# Shaping a helical minibinder against Cas2

The site on the CRISPR-associated endoribonuclease Cas2, from the Terrabacteria group, poses a problem of mixed chemistry. Aromatic and aliphatic side chains lie among charges, amides and exposed backbone, so a binder has to cover greasy surface without stranding polar groups away from water.

Target sequence: MSYRYMRLMIFYDLPFDSKENVRHYNKFRNNLFKEGFHMIQYSIYCKLCYNKESVDFVIKRINKFLPKMGNVRFLTVTEKQYQNIQIVVGKKSDKELLINDRRLIEL

Starting minibinder, 85 residues: SLSQEIFEEVREVRREARRNLKGAMPVARAAHLLLYVLFLYIAQKPGDGPVDTDQSIEELEAELERRLVRLRRMLAAVRRRRAAQ

Backbone model:
């Protein structure tokens, strides 16, 4: 049986209008990193998963530490679909992403 | 392309948010949602599209265009407010 690699993407939308909200954001982000996610863009995270069942298990684990504030959206895409996204981002973002990603994360 | 226009506008919103996060927060949230809809659109294809949306590819494209126009207006307003300070 052939399983297709999937990318689980997470979009986290949180108002950054207080120190408490920034703390909640950083806590959720750190937990995502512990789960093996990496940041694509500000507040957008991605994990490569072996198949759809693996995605479902990862979502179950994330549900245990979902933030109380903001919106979390999940999107599962195939590797082909993900590569199409990277082509567009790569053409426009290399310079700005390389210079500023750490500073945006630390907000 | 529409995807390129959207990514360019989102980058401009990120620039404004770095200057004034509180003042740019509504437009930053709009940009984040626009990216989500864009990724739904890119993921949509026959037989492999996201299971969690009932919108057709034409409906998603129309929604992207509407959201991009709105985002441009919101960003212009943020920039005018900053310039007046």
């Amino acid at each position: 049986m052939s399983y297709r690699y999937m990318r689980l993407m997470i979009f986290y939308d949180l108002p950054f209008d207080s120190k408490e909200n920034v703390r909640h954001y950083n806590k959720f982000r750190n937990n995502l990193f512990k789960e093996g996610f990496h940041m694509i863009q500000y507040s957008i995270y991605c994990k490569l998963c072996y198949n759809k069942e693996s995605v479902d298990f990862v979502i179950k684990r994330i549900n245990k530490f979902l933030p109380k504030m903001g919106n979390v959206r999940f999107l599962t895409v195939t590797e082909k679909q993900y590569q199409n996204i990277q082509i567009v981002v790569g053409k426009k973002s290399d310079k700005e992403l390389l210079i500023n990603d750490r500073r945006l994360i630390e907000l | 392309s529409l995807s390129q226009e959207i990514f360019e506008e989102v980058r401009e919103v990120r620039r404004e948010a770095r200057r004034n996060l509180k003042g740019a927060m509504p437009v930053a949230r709009a940009a984040h949602l626009l990216l989500y809809v864009l990724f739904l659109y890119i993921a949509q294809k026959p037989g492999d599209g996201p299971v969690d949306t009932d919108q057709s590819i034409e409906e998603l494209e129309a929604e992207l265009e509407r959201r991009l126009v709105r985002l441009r207006r919101m960003l212009a307003a943020v920039r005018r407010r900053r310039a007046a300070q």

All structures and binding effects described here are predicted by computation rather than measured. Each variant is compared with its parent, the best design so far.

## R to P at positions 14 and 29

Mutating R to P at both position 14, in binder helix 1, and position 29, in helix 2, is predicted to be damaging. Neither the starting design nor this variant docks convincingly, so contacts offer no explanation. Proline lacks a backbone NH and plausibly disrupts these helices.

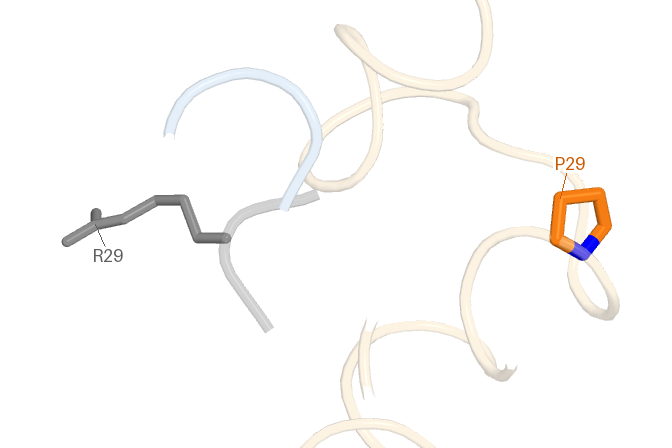
R to P at position 29, with the old binder overlaid on the new pose, the old side chain gray and the new orange; target residues, elsewhere blue, are too distant to draw. Only one of the repeated predictions is pictured each time, with dashes for its possible hydrogen bonds; the discussion ignores those that don't recur across predictions.

## E to Y at position 8, I to Y at position 42

Predicted binding is weaker with E to Y at position 8 and I to Y at position 42. Adding aromatic rings to helices 1 and 2 leaves the binder's placement uncertain, and the two effects cannot be separated.

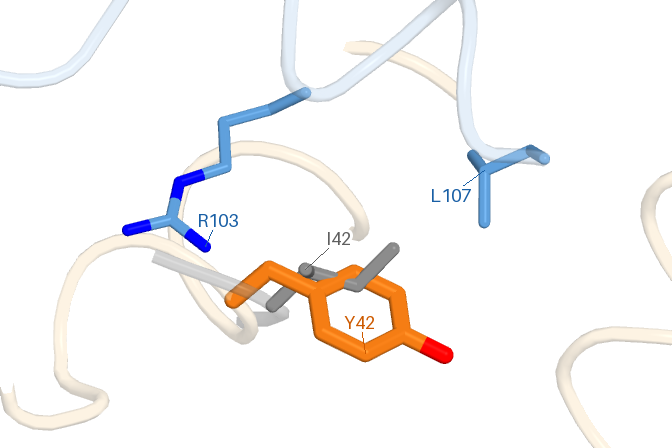
I to Y at position 42 near target R103 and L107, with the old binder overlaid on the new pose.

## Q to Y at position 4

Q to Y at position 4, early in helix 1, is inferior by the score. There is again no dependable interface to interpret, and the starting design remains the parent.

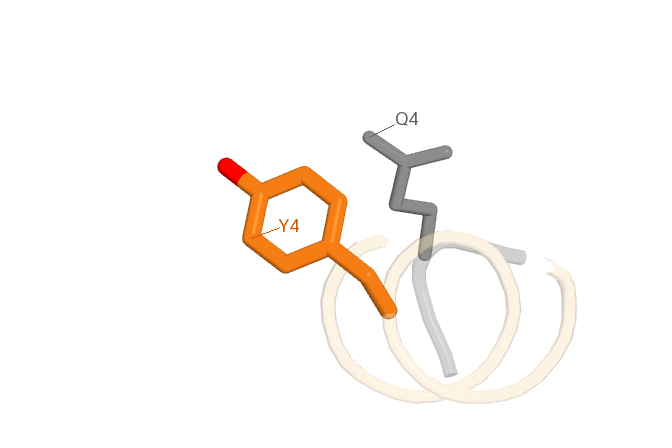
Q to Y at position 4, with the old binder overlaid on the new pose and no target residue in range.

## L to P at position 21

L to P at position 21 is predicted to boost binding and is carried forward. The binder now has an interpretable placement, with P21 grazing target F16. So light a contact explains little. Proline is comfortable at the beginning of a helix, however, and may help define where helix 2 starts.

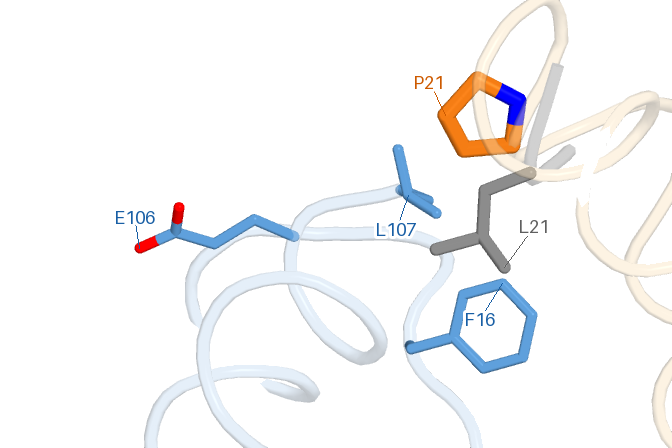
L to P at position 21, with target F16, E106 and L107.

## P to A at position 46

With P to A at position 46, predicted binding is far stronger, and this variant becomes the parent. At the far end of helix 2, the proline only brushes target N84, whereas alanine settles against both Q81 and N84.

Its neighbours engage too. Binder A43 meets target Q81, the G47 backbone hydrogen-bonds to that same glutamine, and binder D48 hydrogen-bonds to target T78. Restoring a backbone NH probably lets the last helical turn form properly and presents the following loop to the target.

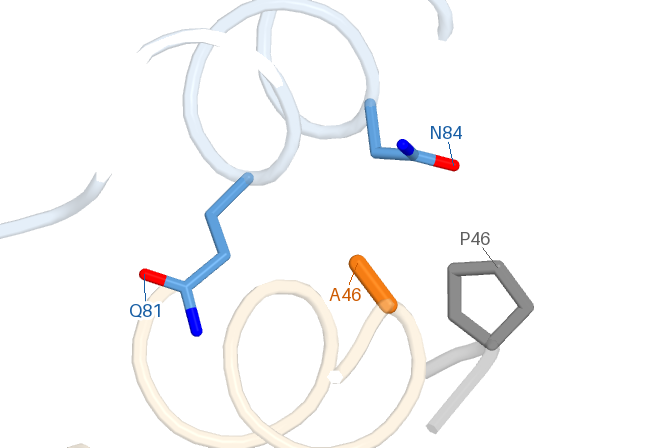
P to A at position 46, with target Q81 and N84.

## A to W at position 17, Y to Q at position 36

Combining A to W at position 17 with Y to Q at position 36 is predicted to be severely damaging, and the docking becomes uncertain. In the parent, A17 makes no lasting target contact, while Y36 lies against target F11 and R73. A tyrosine ring suits both an aromatic neighbour and an arginine, so its loss is a plausible cause, though the bulky tryptophan could also contribute.

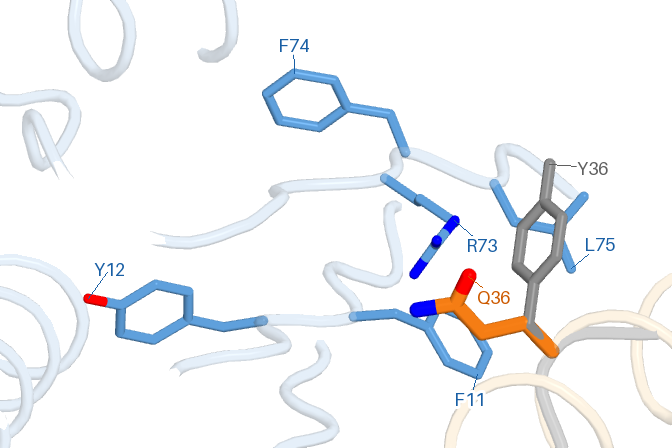
Y to Q at position 36, overlaid on the parent's pose, with target F11, R73 and L75.

## R to E at position 29

R to E at position 29 is predicted to diminish binding sharply. The parent's arginine rests against target D13 and P15 and forms a salt bridge with the aspartate; the variant has no reliable placement. Glutamate would put acid beside acid, presumably turning attraction into repulsion.

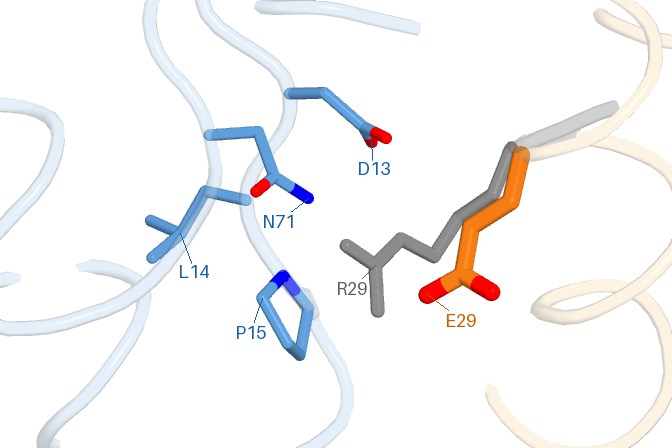
R to E at position 29, overlaid on the parent's pose, with target D13 and P15.

## F to L at position 7

The variant with F to L at position 7 is far inferior by the score. F7 reaches from helix 1 to target Q41 and V89, and with leucine the complex is no longer well defined. Hydrophobicity alone seems insufficient here: the ring's reach and flat face probably matter.

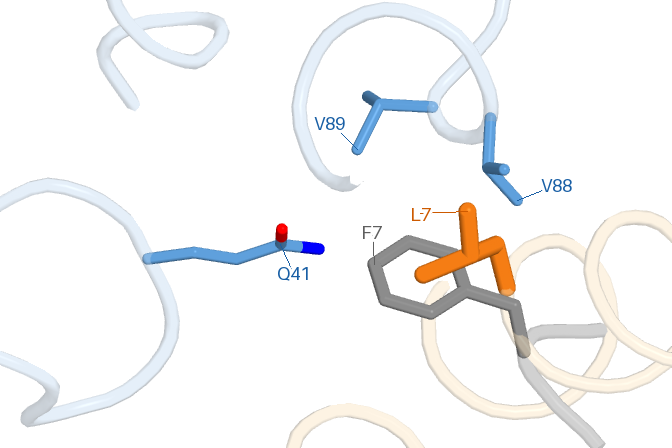
F to L at position 7, with target Q41, V88 and V89.

## H to F at position 32

Predicted binding is much weaker after H to F at position 32. This helix 2 histidine nestles among target F11, Y12, D13 and S43, hydrogen-bonding to the S43 backbone. Phenylalanine still touches F11, Y12 and D13, but its ring cannot make that bond. Binder R29 also loses its packing against target D13, as does binder L35 against target I44, suggesting that the larger, nonpolar ring unsettles its surroundings.

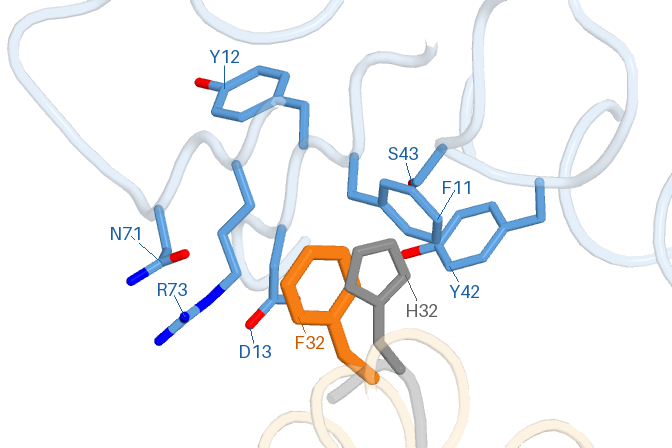
H to F at position 32, with target F11, Y12, D13 and S43.

## Q to M at position 4, H to V at position 32

Together, Q to M at position 4 and H to V at position 32 are predicted to be very damaging, leaving no trustworthy binding mode. Q4 has no regular partner on the target, so suspicion falls on the short, nonpolar valine, although this pair cannot establish that.

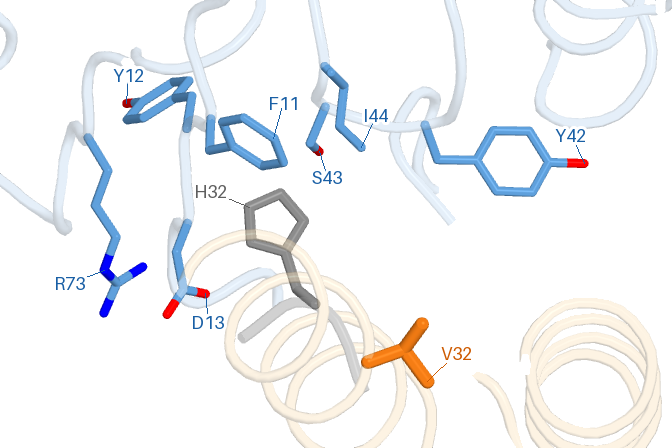
H to V at position 32, overlaid on the parent's pose, with target F11, Y12, D13 and S43.

## F to I at position 39

F to I at position 39 is predicted to diminish binding greatly. The parent's F39 sits in a hydrophobic hollow formed by target M9, F11 and I44 from the strands and I85 and V89 from the helical side. The variant lacks a settled placement, probably because the smaller, branched isoleucine cannot span that hollow.

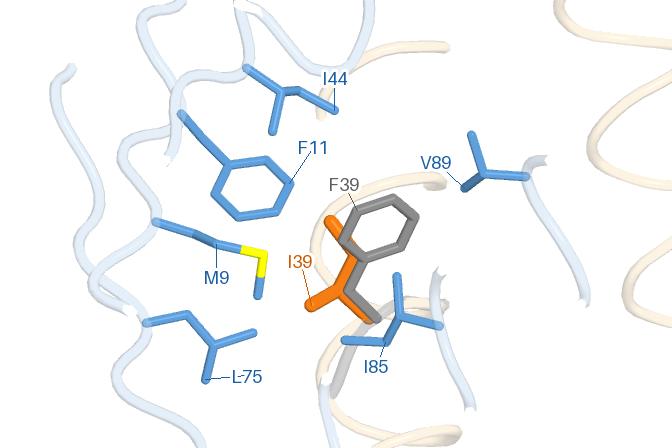
F to I at position 39, overlaid on the parent's pose, with target M9, F11, I44, I85 and V89.

## H to Q at position 32

By the score, H to Q at position 32 is far inferior. Glutamine can donate and accept hydrogen bonds, yet no credible interface remains. Polarity alone apparently cannot replace histidine's fit against target F11, Y12, D13 and S43.

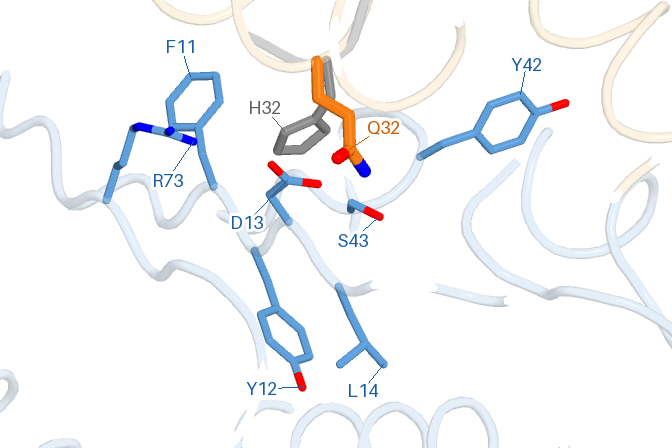
H to Q at position 32, overlaid on the parent's pose, with target F11, Y12, D13 and S43.

## M to Q at position 74

M to Q at position 74 makes predicted binding much weaker and the docking unreliable. Contacts do not explain this, since M74, in helix 3, has no persistent contact with Cas2. It may support the binder's own fold in a way that polar glutamine cannot.

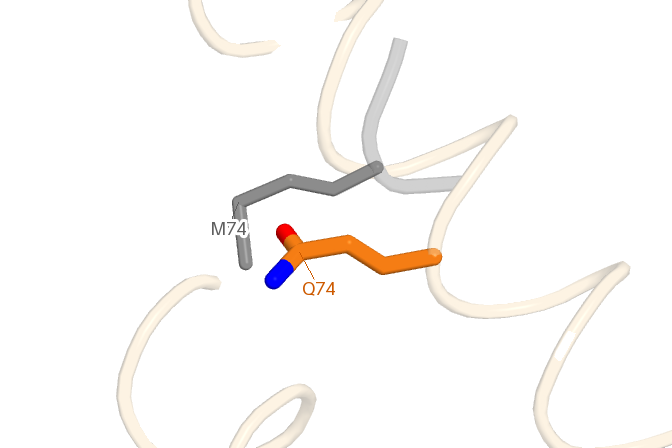
M to Q at position 74, with no target residue near enough to show.

## F to L at position 7, M to Q at position 25

Pairing F to L at position 7 with M to Q at position 25 is predicted to be highly damaging. The parent's M25 lies along the target loop at P15, F16 and D17, while the variant cannot be placed with assurance. Because the position 7 mutation is already so costly alone, the glutamine's own effect is unknown.

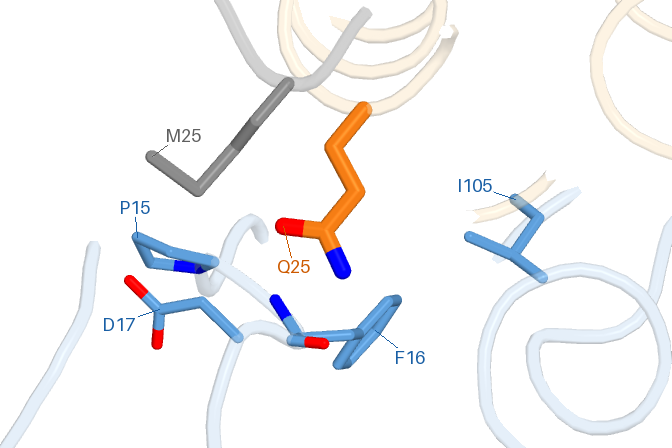
M to Q at position 25, with target P15, F16 and D17.

## A to Y at position 17, I to L at position 42

A to Y at position 17 with I to L at position 42 is predicted to be tolerated, ranking about level with the parent. Unlike alanine, Y17 reaches target L107 and hydrogen-bonds to the target F16 backbone. L42 keeps isoleucine's contacts with target I85 and V88, and meets N84 through a backbone hydrogen bond instead of packing.

Binder V10 and L35 gain contact with target Y42, but L35 leaves target I44 and binder H32 loses its bond to target S43. Gains and losses may simply cancel. Neither mutation is kept.

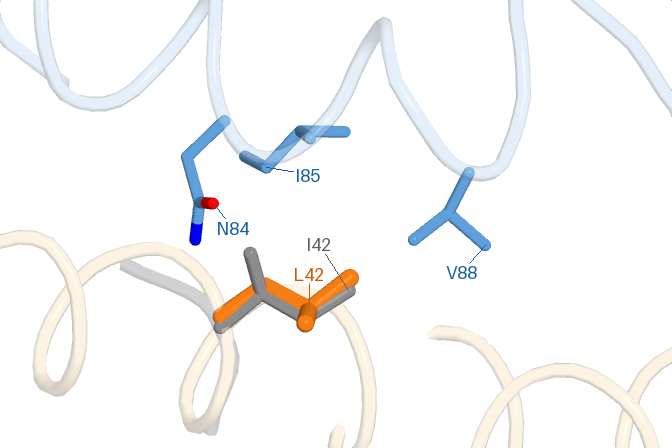
I to L at position 42, with target N84, I85 and V88.

## H to N at position 32, D to Q at position 48

Predicted binding is far weaker with H to N at position 32 and D to Q at position 48. In the parent, loop residue D48 forms a salt bridge and a backbone hydrogen bond with target R4, hydrogen-bonds to T78 and leans on K80. Q48 maintains none of this.

The binder shifts: N32 now meets target L104 and I105, and binder G47 and G49 lose their backbone bonds to target Q81. Either mutation could drive the move.

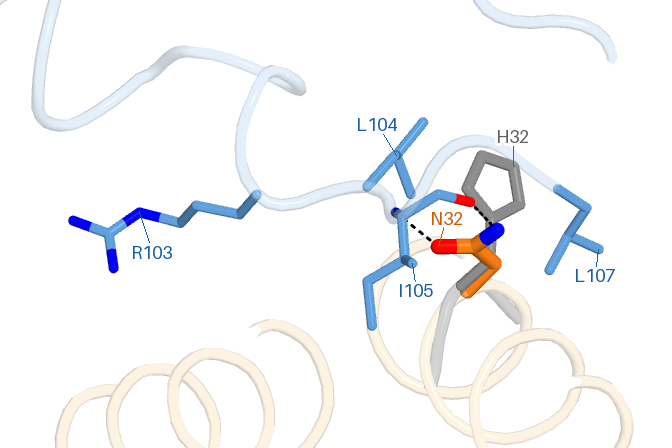
H to N at position 32 near target L104 and I105, with the old binder overlaid on the new pose.

## R to E at position 15, L to I at position 40

R to E at position 15 with L to I at position 40 is predicted to be advantageous, and both are kept. Where leucine only skims target L75, I40 sits firmly against it, perhaps because its branching fits better. Position 15 makes no sustained target contact as either residue, but its charge reversal could act indirectly, so neither mutation earns sole credit. Meanwhile, binder H32 gives up its packing against target F11 and Y12 and its bond to the S43 backbone.

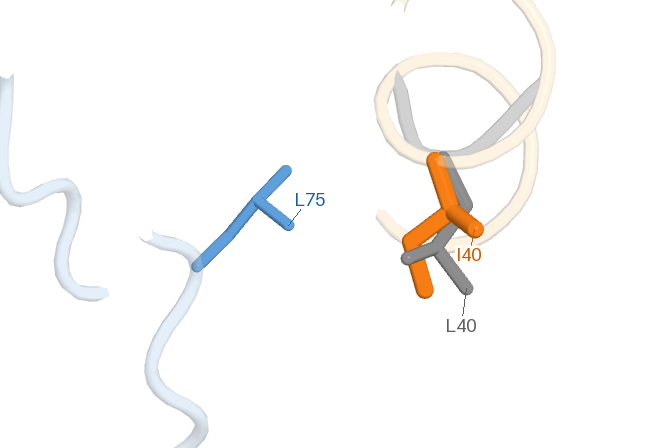
L to I at position 40, with target L75.

## The resulting design

This last variant is the best overall, with a confidently modelled interface and predicted binding far stronger than the start's. It carries R to E at position 15, L to P at position 21, L to I at position 40 and P to A at position 46.

Final sequence: SLSQEIFEEVREVREEARRNPKGAMPVARAAHLLLYVLFIYIAQKAGDGPVDTDQSIEELEAELERRLVRLRRMLAAVRRRRAAQ

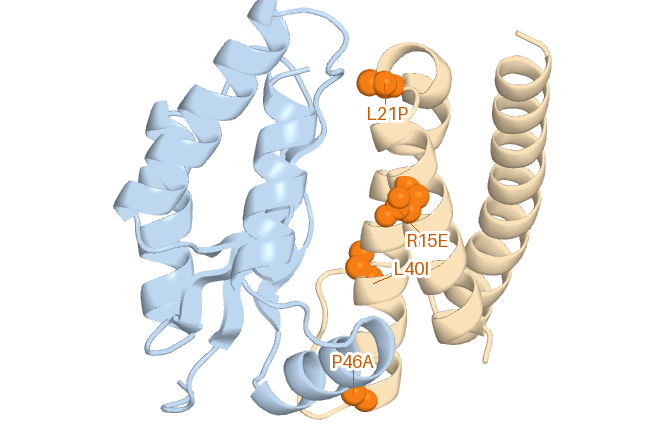
The final complex, with the target pale blue, the binder pale orange and side chains that differ from the start as orange spheres.

## What Cas2 wants from a binder

The predictions favor an aromatic centre: binder F39 in the hollow around target M9, F11 and I44, binder F7 against target Q41 and V89, and probably binder Y36 beside target F11 and R73. Aliphatic residues at positions 40 and 42 cover target L75, I85 and V88.

They also favor specific polar partners, with arginine at position 29 facing target D13 and, less certainly, aspartate at position 48 facing target R4 and T78. Histidine is preferred at position 32, apparently as a compact polar ring, even though its backbone partner changes from target S43 to Y12 in the final design.

Proline suits the start of helix 2, and alanine its end. The predictions argue against prolines further into the helices, aliphatic replacements for the two phenylalanines, an acid opposite target D13, and glutamine in place of binder M74, even though it lies away from the interface.